Researcher: The surface this nanobody covers, on a DUF3617 family protein from Nitrospira sp., is a cluster of loops with a helix beside it. Both chains are numbered sequentially, so the nanobody follows no antibody scheme.

Target: MQIYPCYWVFTIVSTLAFFPVSNSLAEEAIQQGQWRTTEEVLEMVNPLLAPEMIEKRKSTPMTVEFCVRSNSLETLLGVGKDKHGLCEGPINIGMGKISIQRTCTTGLGKSIQKIDGTYTPTRVERIREDTTDTPKGKIHMKTKAVIERIGGECKP

Starting nanobody: QVQLQESGGGLVQAGGSLRLSCAVSGSSFSPLYEGWYRQAPGKQREFVASIILGNIPIYRDSVKGRFTISRDNAKNTVYLQMNSLKPEDTAVYYCNAGFLNPGAGFNWQYYWGQGTQVTVSS

Predicted complex (target, then binder):
Amino acid sequence: MQIYPCYWVFTIVSTLAFFPVSNSLAEEAIQQGQWRTTEEVLEMVNPLLAPEMIEKRKSTPMTVEFCVRSNSLETLLGVGKDKHGLCEGPINIGMGKISIQRTCTTGLGKSIQKIDGTYTPTRVERIREDTTDTPKGKIHMKTKAVIERIGGECKP
Amino acid sequence: QVQLQESGGGLVQAGGSLRLSCAVSGSSFSPLYEGWYRQAPGKQREFVASIILGNIPIYRDSVKGRFTISRDNAKNTVYLQMNSLKPEDTAVYYCNAGFLNPGAGFNWQYYWGQGTQVTVSS
């Protein structure tokens, strides 16, 4: 005589405590569709570049549209898919807040990536800082972006 | 389109030497850096060496004094001279280059080669 059937019924009753609606909704931080990023440079220091190139980048806001085919905010932010294992550090996303700090190994040196911001299913506002110590000095870039859904259907 | 082509890998006995080459083609912009990473089976890819603007080298501590990175500007080629090789240096070696492309709003563009096997037998 097997006890598994009785223990299976008991397990089903127990799993009601593990079915918070938030579990399936927590994996859908953003909606798919057509999105737009508007990015501006707040700070830029790069001793490897001519000052004129730095000024041009600082004065030129970037706007780009793209298709989002994932509900993952980590994917949208370009984090959490470090396929080469070159970045380490916490990725904290939840409750409408973004707080990320990672250290990445790059050909220029060790880089500290910091991303802070807020989100809804259709809009992300974030500040990103990347700081790299190189033999020639510190490279630093701070950007502000608004990343927002502008339509439910992606352009072909 | 930027292409990175590695060569010079092979089998060598411990204490031996190899020179890896990475030819960079398909770009009208010079890279900000070129370099080498390696990946042993079951391990994460790790930094080995880089050369910034063709003349500023950076090395992983475990290869300092044994490995030398250099660039031939006329051939647009980066070299990794590997001396005093150890079995622990056995890995697939990948060339990597980073570009800051002015025509793309100074966005970073990163490229990887296909890799070349280095096997150091004891």

How do they meet?

Modeller: The binder's CDR1 and CDR2 gather around target Leu48, Gly107, Leu108, Pro135 and Lys136. CDR3 reaches the helix at Met53 and Arg57, while framework residues cover His84 and Leu86. Every structure and binding effect here comes from computation, not experiment. Each step mutates the binder's template, the best design so far.

Researcher: What happens to binding when the binder carries p.Tyr33Val, p.Ser50Leu, p.Ile52Met and p.Phe106Tyr?

Modeller: It probably deteriorates sharply, so the template stays. The variant cannot be placed reliably, leaving only the old contacts to go on. Binder Ser50 hydrogen-bonds to the target's Gly107 backbone, which a leucine side chain cannot do. Binder Tyr33 and Ile52 both lean on target Leu108, and Phe106 on Met53 and Arg57. Any of these mutations could be responsible.

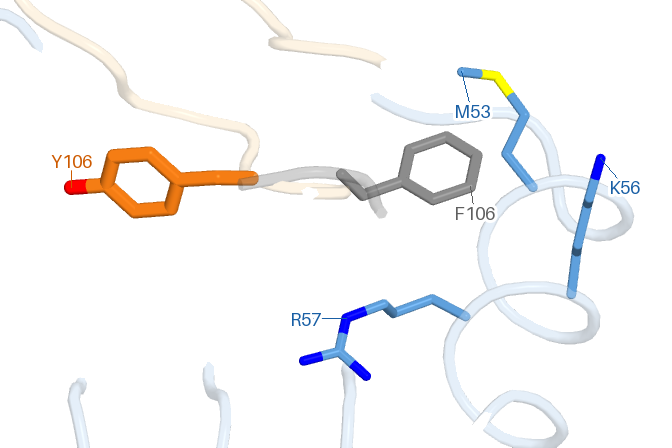
Here p.Phe106Tyr is overlaid on the template's pose by target Met53, Lys56 and Arg57, with the old side chain gray, the new orange and the target's residues blue. Dashes in these pictures mark polar contacts in a single prediction; a bond that most other predictions lack is treated as absent in the text.

Researcher: Give me the expected outcome of p.Ile52Leu with p.Asn107Ala.

Modeller: Binding is likely much impaired relative to the template, and no dependable pose emerges. Binder Asn107 only grazes target Met62, whereas Ile52 touches both Leu48 and Leu108. Leucine is as hydrophobic as isoleucine but branches differently, so shape may matter at 52, though the alanine cannot be cleared.

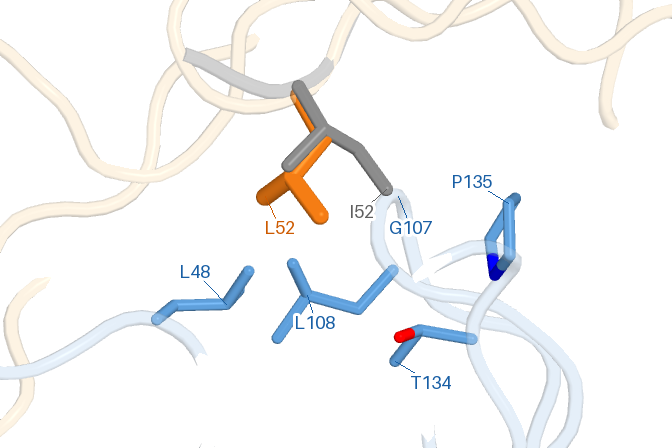
The p.Ile52Leu mutation is overlaid on the template's pose near target Leu48, Leu108 and Pro135.

Researcher: Do p.Ile56Thr and p.Asn107Arg make the binder stickier?

Modeller: Yes, it is predicted to be stickier, and this becomes the template. Thr56 keeps isoleucine's contacts with target Pro135 and Lys136 and adds a hydrogen bond to that lysine. Arg107 lies against target Met62 and forms a salt bridge with Glu39. These polar pairings plausibly outweigh its closeness to the target's positive Arg126, and binder Leu32 losing touch with Leu108.

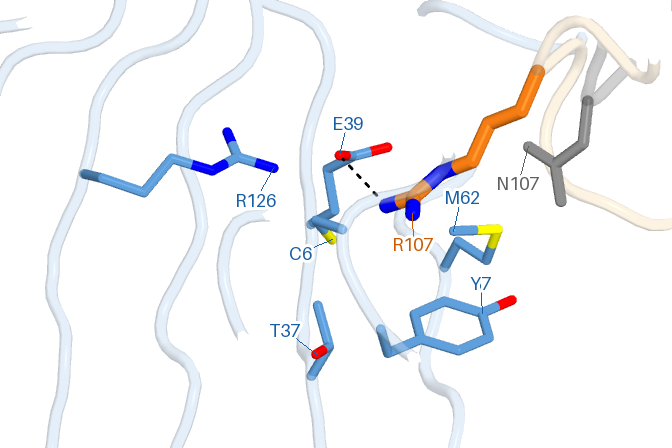
The p.Asn107Arg mutation is shown with target Glu39, Met62 and Arg126.

Researcher: How does binding respond to p.Tyr33Gly, p.Ile52Leu and p.Tyr110Asp?

Modeller: It probably falls steeply, and the template stands. The variant's position is too uncertain to read. Glycine removes the ring that covers target Gly107 and Leu108, and leucine again replaces Ile52. Binder Tyr110 has no lasting target contact, so I suspect the other two more.

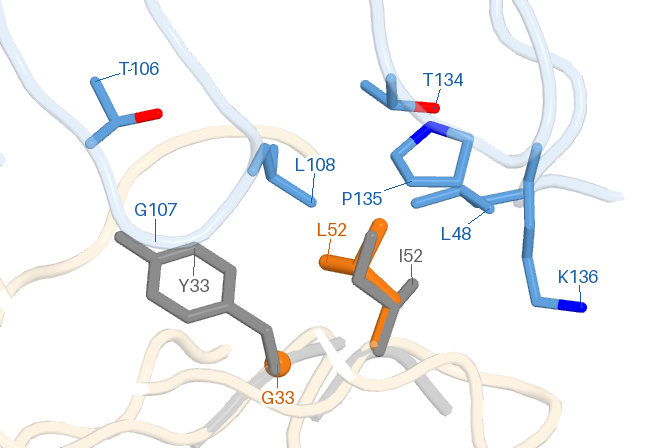
Both p.Ile52Leu and p.Tyr33Gly are overlaid on the template's pose around target Leu48, Gly107 and Leu108.

Researcher: What is expected from p.Tyr33Gln, p.Leu53Tyr, p.Thr56Ile and p.Leu100Phe?

Modeller: Binding is likely impaired, so none is kept. Gln33 still meets target Gly107 and Leu108, Tyr53 adds a hydrogen bond to the Leu48 backbone, and Phe100 spreads from Leu49 onto Met44 and Met53. But Ile56 gives up the hydrogen bond to Lys136, the pose shifts, and binder Phe106 trades Met44 and Leu49 for Lys56. The new ring at 100 may be competing with Phe106 for the same patch.

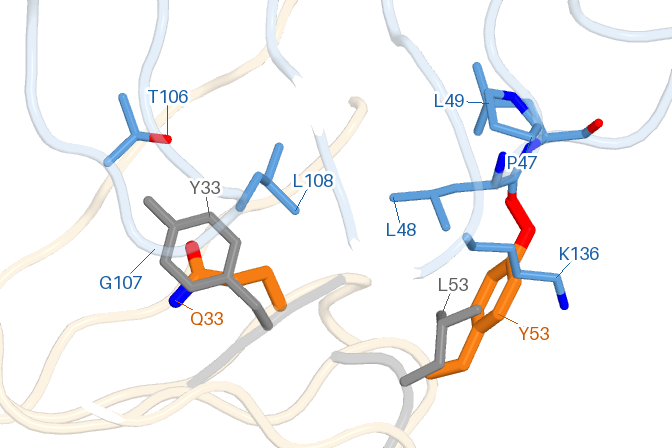
The mutations p.Tyr33Gln and p.Leu53Tyr appear beside target Leu48, Gly107, Leu108 and Lys136.

Researcher: Is the binder stickier with p.Leu53Phe and p.Arg107Gly?

Modeller: No, it is predicted to be far less sticky, and the template is unchanged. No trustworthy complex forms in the model. Glycine forfeits the salt bridge to target Glu39 and makes CDR3 more flexible, while phenylalanine puts a rigid ring where leucine fits against Leu48 and Lys136. Either could hurt.

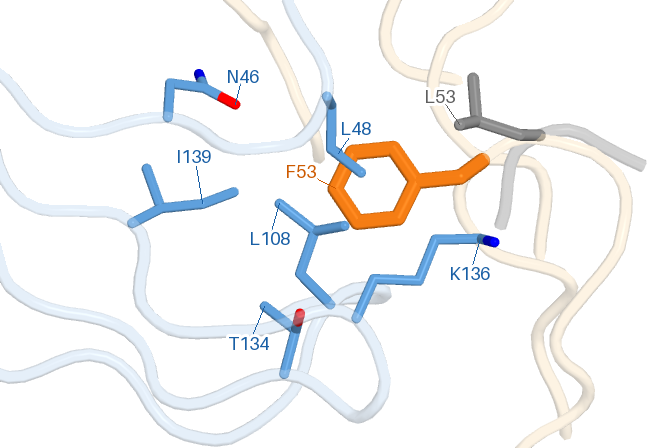
The p.Leu53Phe mutation is overlaid on the template's pose near target Leu48 and Lys136.

Researcher: What happens with p.Leu32Tyr, p.Ile58Ala and p.Phe106Met?

Modeller: Binding probably deteriorates greatly, so all are dropped. The binding mode is unresolved, but each mutation alters a hydrophobic contact. Tyrosine adds bulk by target Leu48, alanine is probably too short to bridge Leu108 and Pro135, and methionine replaces the ring lying across Met44, Leu49, Met53 and Arg57.

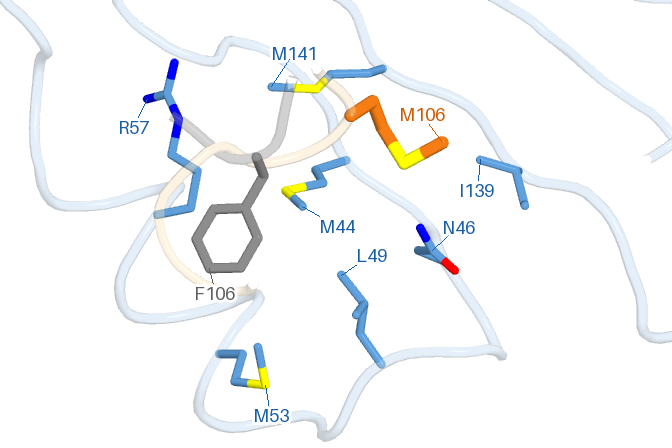
The p.Phe106Met mutation is overlaid on the template's pose among target Met44, Leu49, Met53 and Arg57.

Researcher: How should p.Leu100Val, p.Pro102Glu, p.Ala104Arg and p.Trp108Ile compare with the template?

Modeller: Binding is likely improved, and all four carry forward. Pro102 only brushes target Met53, but Glu102 forms a salt bridge with Lys56. Val100 keeps the Leu49 contact, Arg104 skims Met62 as alanine does, and Ile108 largely gives up tryptophan's contact with target Leu108. Elsewhere, binder Ile52 gains Pro135, and Arg107 nears the like-charged Arg128. The salt bridge is a tempting explanation, but nothing isolates it.

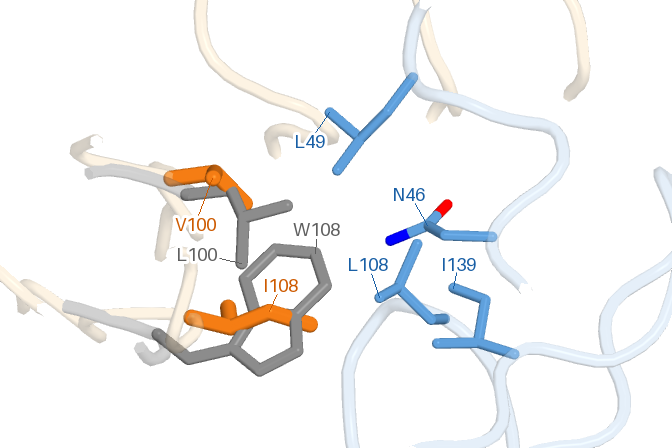
The mutations p.Leu100Val and p.Trp108Ile are shown near target Leu49 and Leu108.

Researcher: Do p.Leu32Thr, p.Ile52Thr and p.Tyr110Gln make it stickier?

Modeller: No, the prediction is much less sticky, and the template holds. Ile52 touches target Leu48, Leu108, Pro135 and Lys136, whereas Thr52 only grazes Leu108. Thr32 moves from Leu48 to Leu108, and Gln110 loses a faint contact with Thr106. Binder Leu53 also lets go of Leu48 and Lys136, and Asn55 loses its hydrogen bond to Lys136. The smaller, more polar threonines seem to loosen this whole hydrophobic cluster.

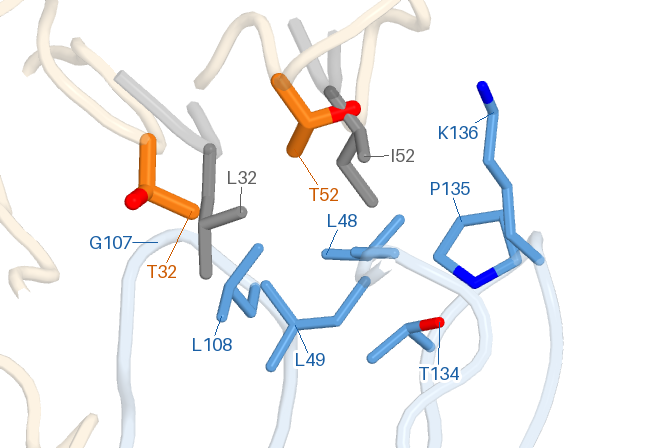
The mutations p.Ile52Thr and p.Leu32Thr are shown with target Leu48, Leu108, Pro135 and Lys136.

Researcher: What becomes of binding with p.Asn55Gly and p.Thr56Trp?

Modeller: It probably weakens, so neither is kept. Both original side chains hydrogen-bond to target Lys136. Gly55 makes no lasting contact, and Trp56 merely rests against the lysine and leaves Pro135. Binder Leu53 loses Leu48 and Lys136, although Leu32 regains Leu108. I infer that this lysine favors small polar partners over bulk.

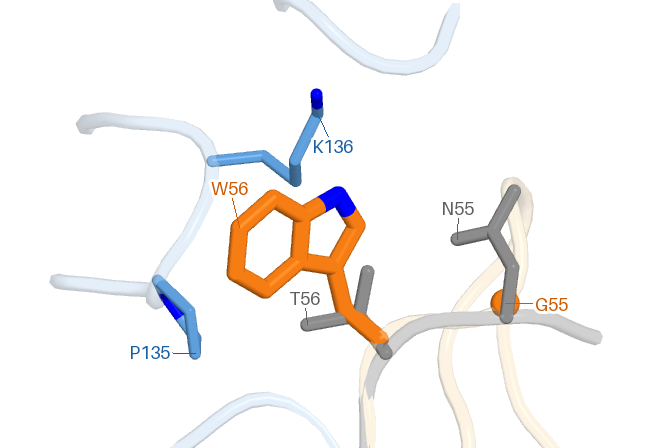
The mutations p.Thr56Trp and p.Asn55Gly appear beside target Pro135 and Lys136.

Researcher: What do you expect of p.Leu32Gln, p.Val100Leu and p.Phe106Leu?

Modeller: Binding is likely comparable, and the template stays. Leu106 preserves the ring's contacts with target Met44, Met53 and Arg57, and Leu100 meets Leu49 as valine does. Gln32 only skims Leu48 and its neighbors. Binder Glu102 swaps its salt bridge for contact with Met53, which suggests the bridge is not essential.

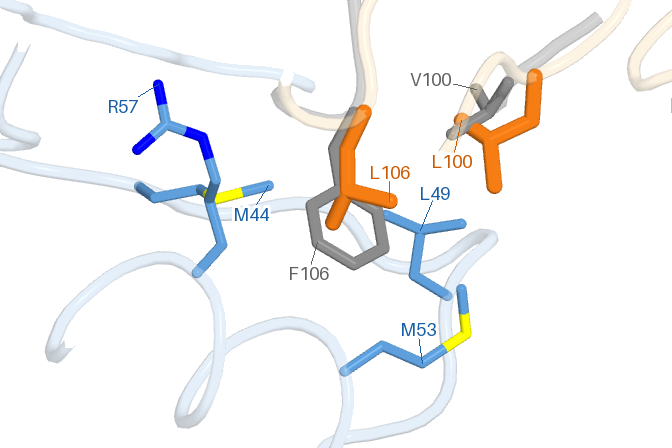
The mutations p.Phe106Leu and p.Val100Leu are shown against target Met44, Leu49, Met53 and Arg57.

Researcher: Is it stickier with p.Ser30Ile, p.Phe99Leu and p.Tyr110Gln?

Modeller: Yes, stickier in the prediction, and this is the new template. Ser30 has no stable partner, but Ile30 reaches target Met53, a natural hydrophobic match. Position 99 has no steady target contact either way, and Gln110 brushes Thr106 as tyrosine does. Binder Val100 loses Leu49, and Phe106 loses Met44. Ile30 is the visible gain, though the other two could act through loop shape.

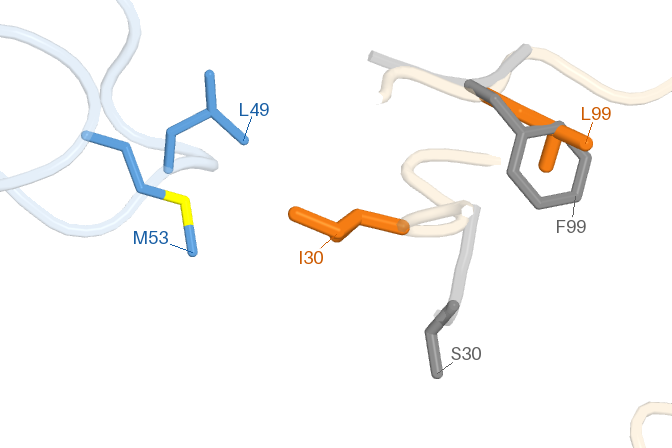
The mutations p.Ser30Ile and p.Phe99Leu are shown near target Leu49 and Met53, with the old binder overlaid on the new pose.

Researcher: What happens when it carries p.Ile30Pro and p.Phe106Leu?

Modeller: Binding probably stays level, so the template remains. Pro30 leaves target Met53, and Leu106 keeps Met53 and Arg57 while exchanging Leu49 for Met44. The Glu102 salt bridge goes, but binder Phe47, Val100 and Arg107 pick up Thr105, Leu49 and Met141, respectively. Those gains may offset the losses, so Ile30 looks replaceable.

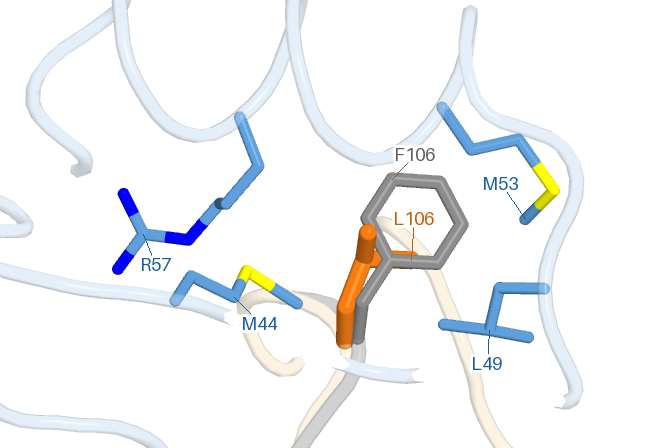
The p.Phe106Leu mutation appears with target Met44, Leu49, Met53 and Arg57.

Researcher: Give me the expected result of p.Leu32Glu, p.Leu53Ile, p.Gly105Arg and p.Phe106Arg.

Modeller: Binding is likely severely impaired, and none is retained. The model finds no convincing placement. Glutamate brings charge to the target's hydrophobic Leu48, and isoleucine reshapes another contact there. Binder Gly105 hydrogen-bonds through its backbone to target Arg57, which Phe106 also touches, so two arginines at these positions could well be repelled.

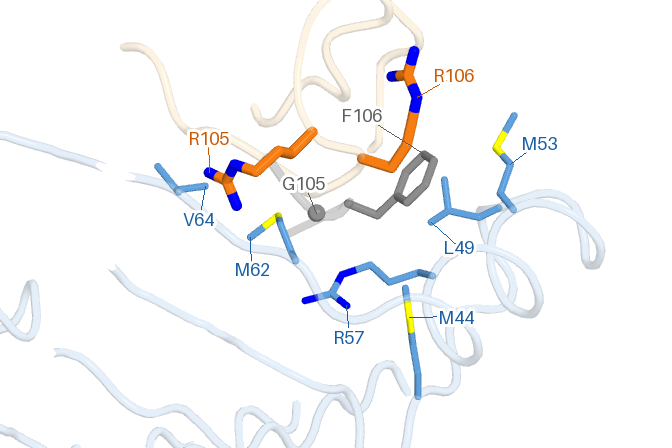
Both p.Phe106Arg and p.Gly105Arg are overlaid on the template's pose near target Met53, Arg57 and Met62.

Researcher: Do p.Leu53Ile, p.Gly105Asp and p.Gln110Phe make it stickier?

Modeller: No, it is predicted to be less sticky, and the template stays. Asp105 keeps the backbone bond to target Arg57 and adds Met62, while Phe110 settles on Thr106. Ile53 retains Leu48 and makes a backbone hydrogen bond to Lys136, and binder Ile30, Leu32 and Tyr33 gain contacts. However, Asn55 and Thr56 lose their hydrogen bonds to Lys136, and Glu102 loses its salt bridge. The loosening around Lys136 may be what counts.

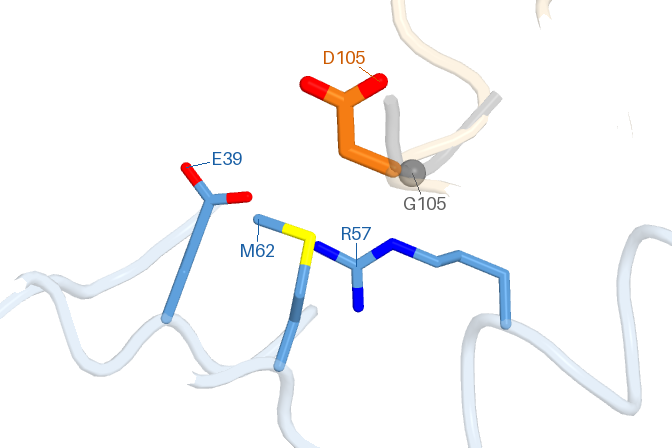
The p.Gly105Asp mutation is shown with target Glu39, Arg57 and Met62.

Researcher: Which design is best overall?

Modeller: The current template, which has a confidently modelled interface and is predicted to bind far better than the start. It carries p.Ser30Ile, p.Ile56Thr, p.Phe99Leu, p.Leu100Val, p.Pro102Glu, p.Ala104Arg, p.Asn107Arg, p.Trp108Ile and p.Tyr110Gln.

Final nanobody: QVQLQESGGGLVQAGGSLRLSCAVSGSSFIPLYEGWYRQAPGKQREFVASIILGNTPIYRDSVKGRFTISRDNAKNTVYLQMNSLKPEDTAVYYCNAGLVNEGRGFRIQQYWGQGTQVTVSS

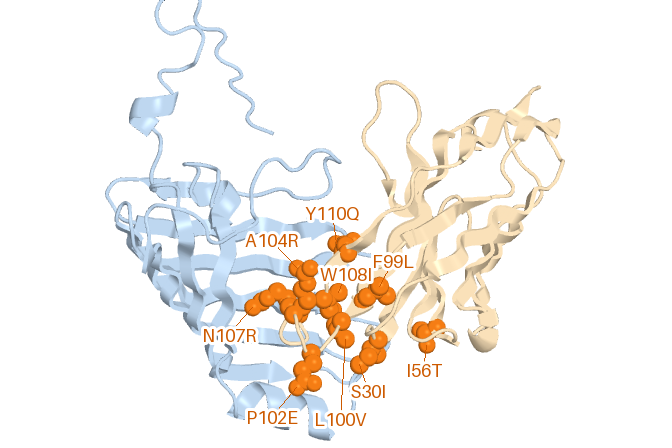
The whole final complex shows the target in pale blue and the binder in pale orange, with side chains that differ from the start as orange spheres.

Researcher: So what does this target want from a binder?

Modeller: The predictions favor a close hydrophobic fit around target Leu48, Leu108 and Pro135, supplied by binder Tyr33, Ile52, Leu53 and Ile58. Every variant changing one of these fares worse, although always alongside other mutations. Binder Ser50 and Tyr37 hydrogen-bond to the target's Gly107 backbone, and Tyr37, Arg45 and Trp112 cover His84 and Leu86, a patch whose binder contacts go untested.

Target Lys136 appears to want small hydrogen-bonding partners, Asn55 and Thr56. The helix suits phenylalanine or leucine at binder 106, with Ile30 and Glu102 as useful-looking but dispensable additions. Arginine is favored at binder 107, where it ends up pairing with target Glu39 and Asp130 and hydrogen-bonding to Thr143, despite nearby Arg126 and Arg128.

The predictions argue against shrinking or reshaping the hydrophobic cluster, putting charge by target Leu48, placing arginines by Arg57, and trading the hydrogen bonds to Lys136 for bulk.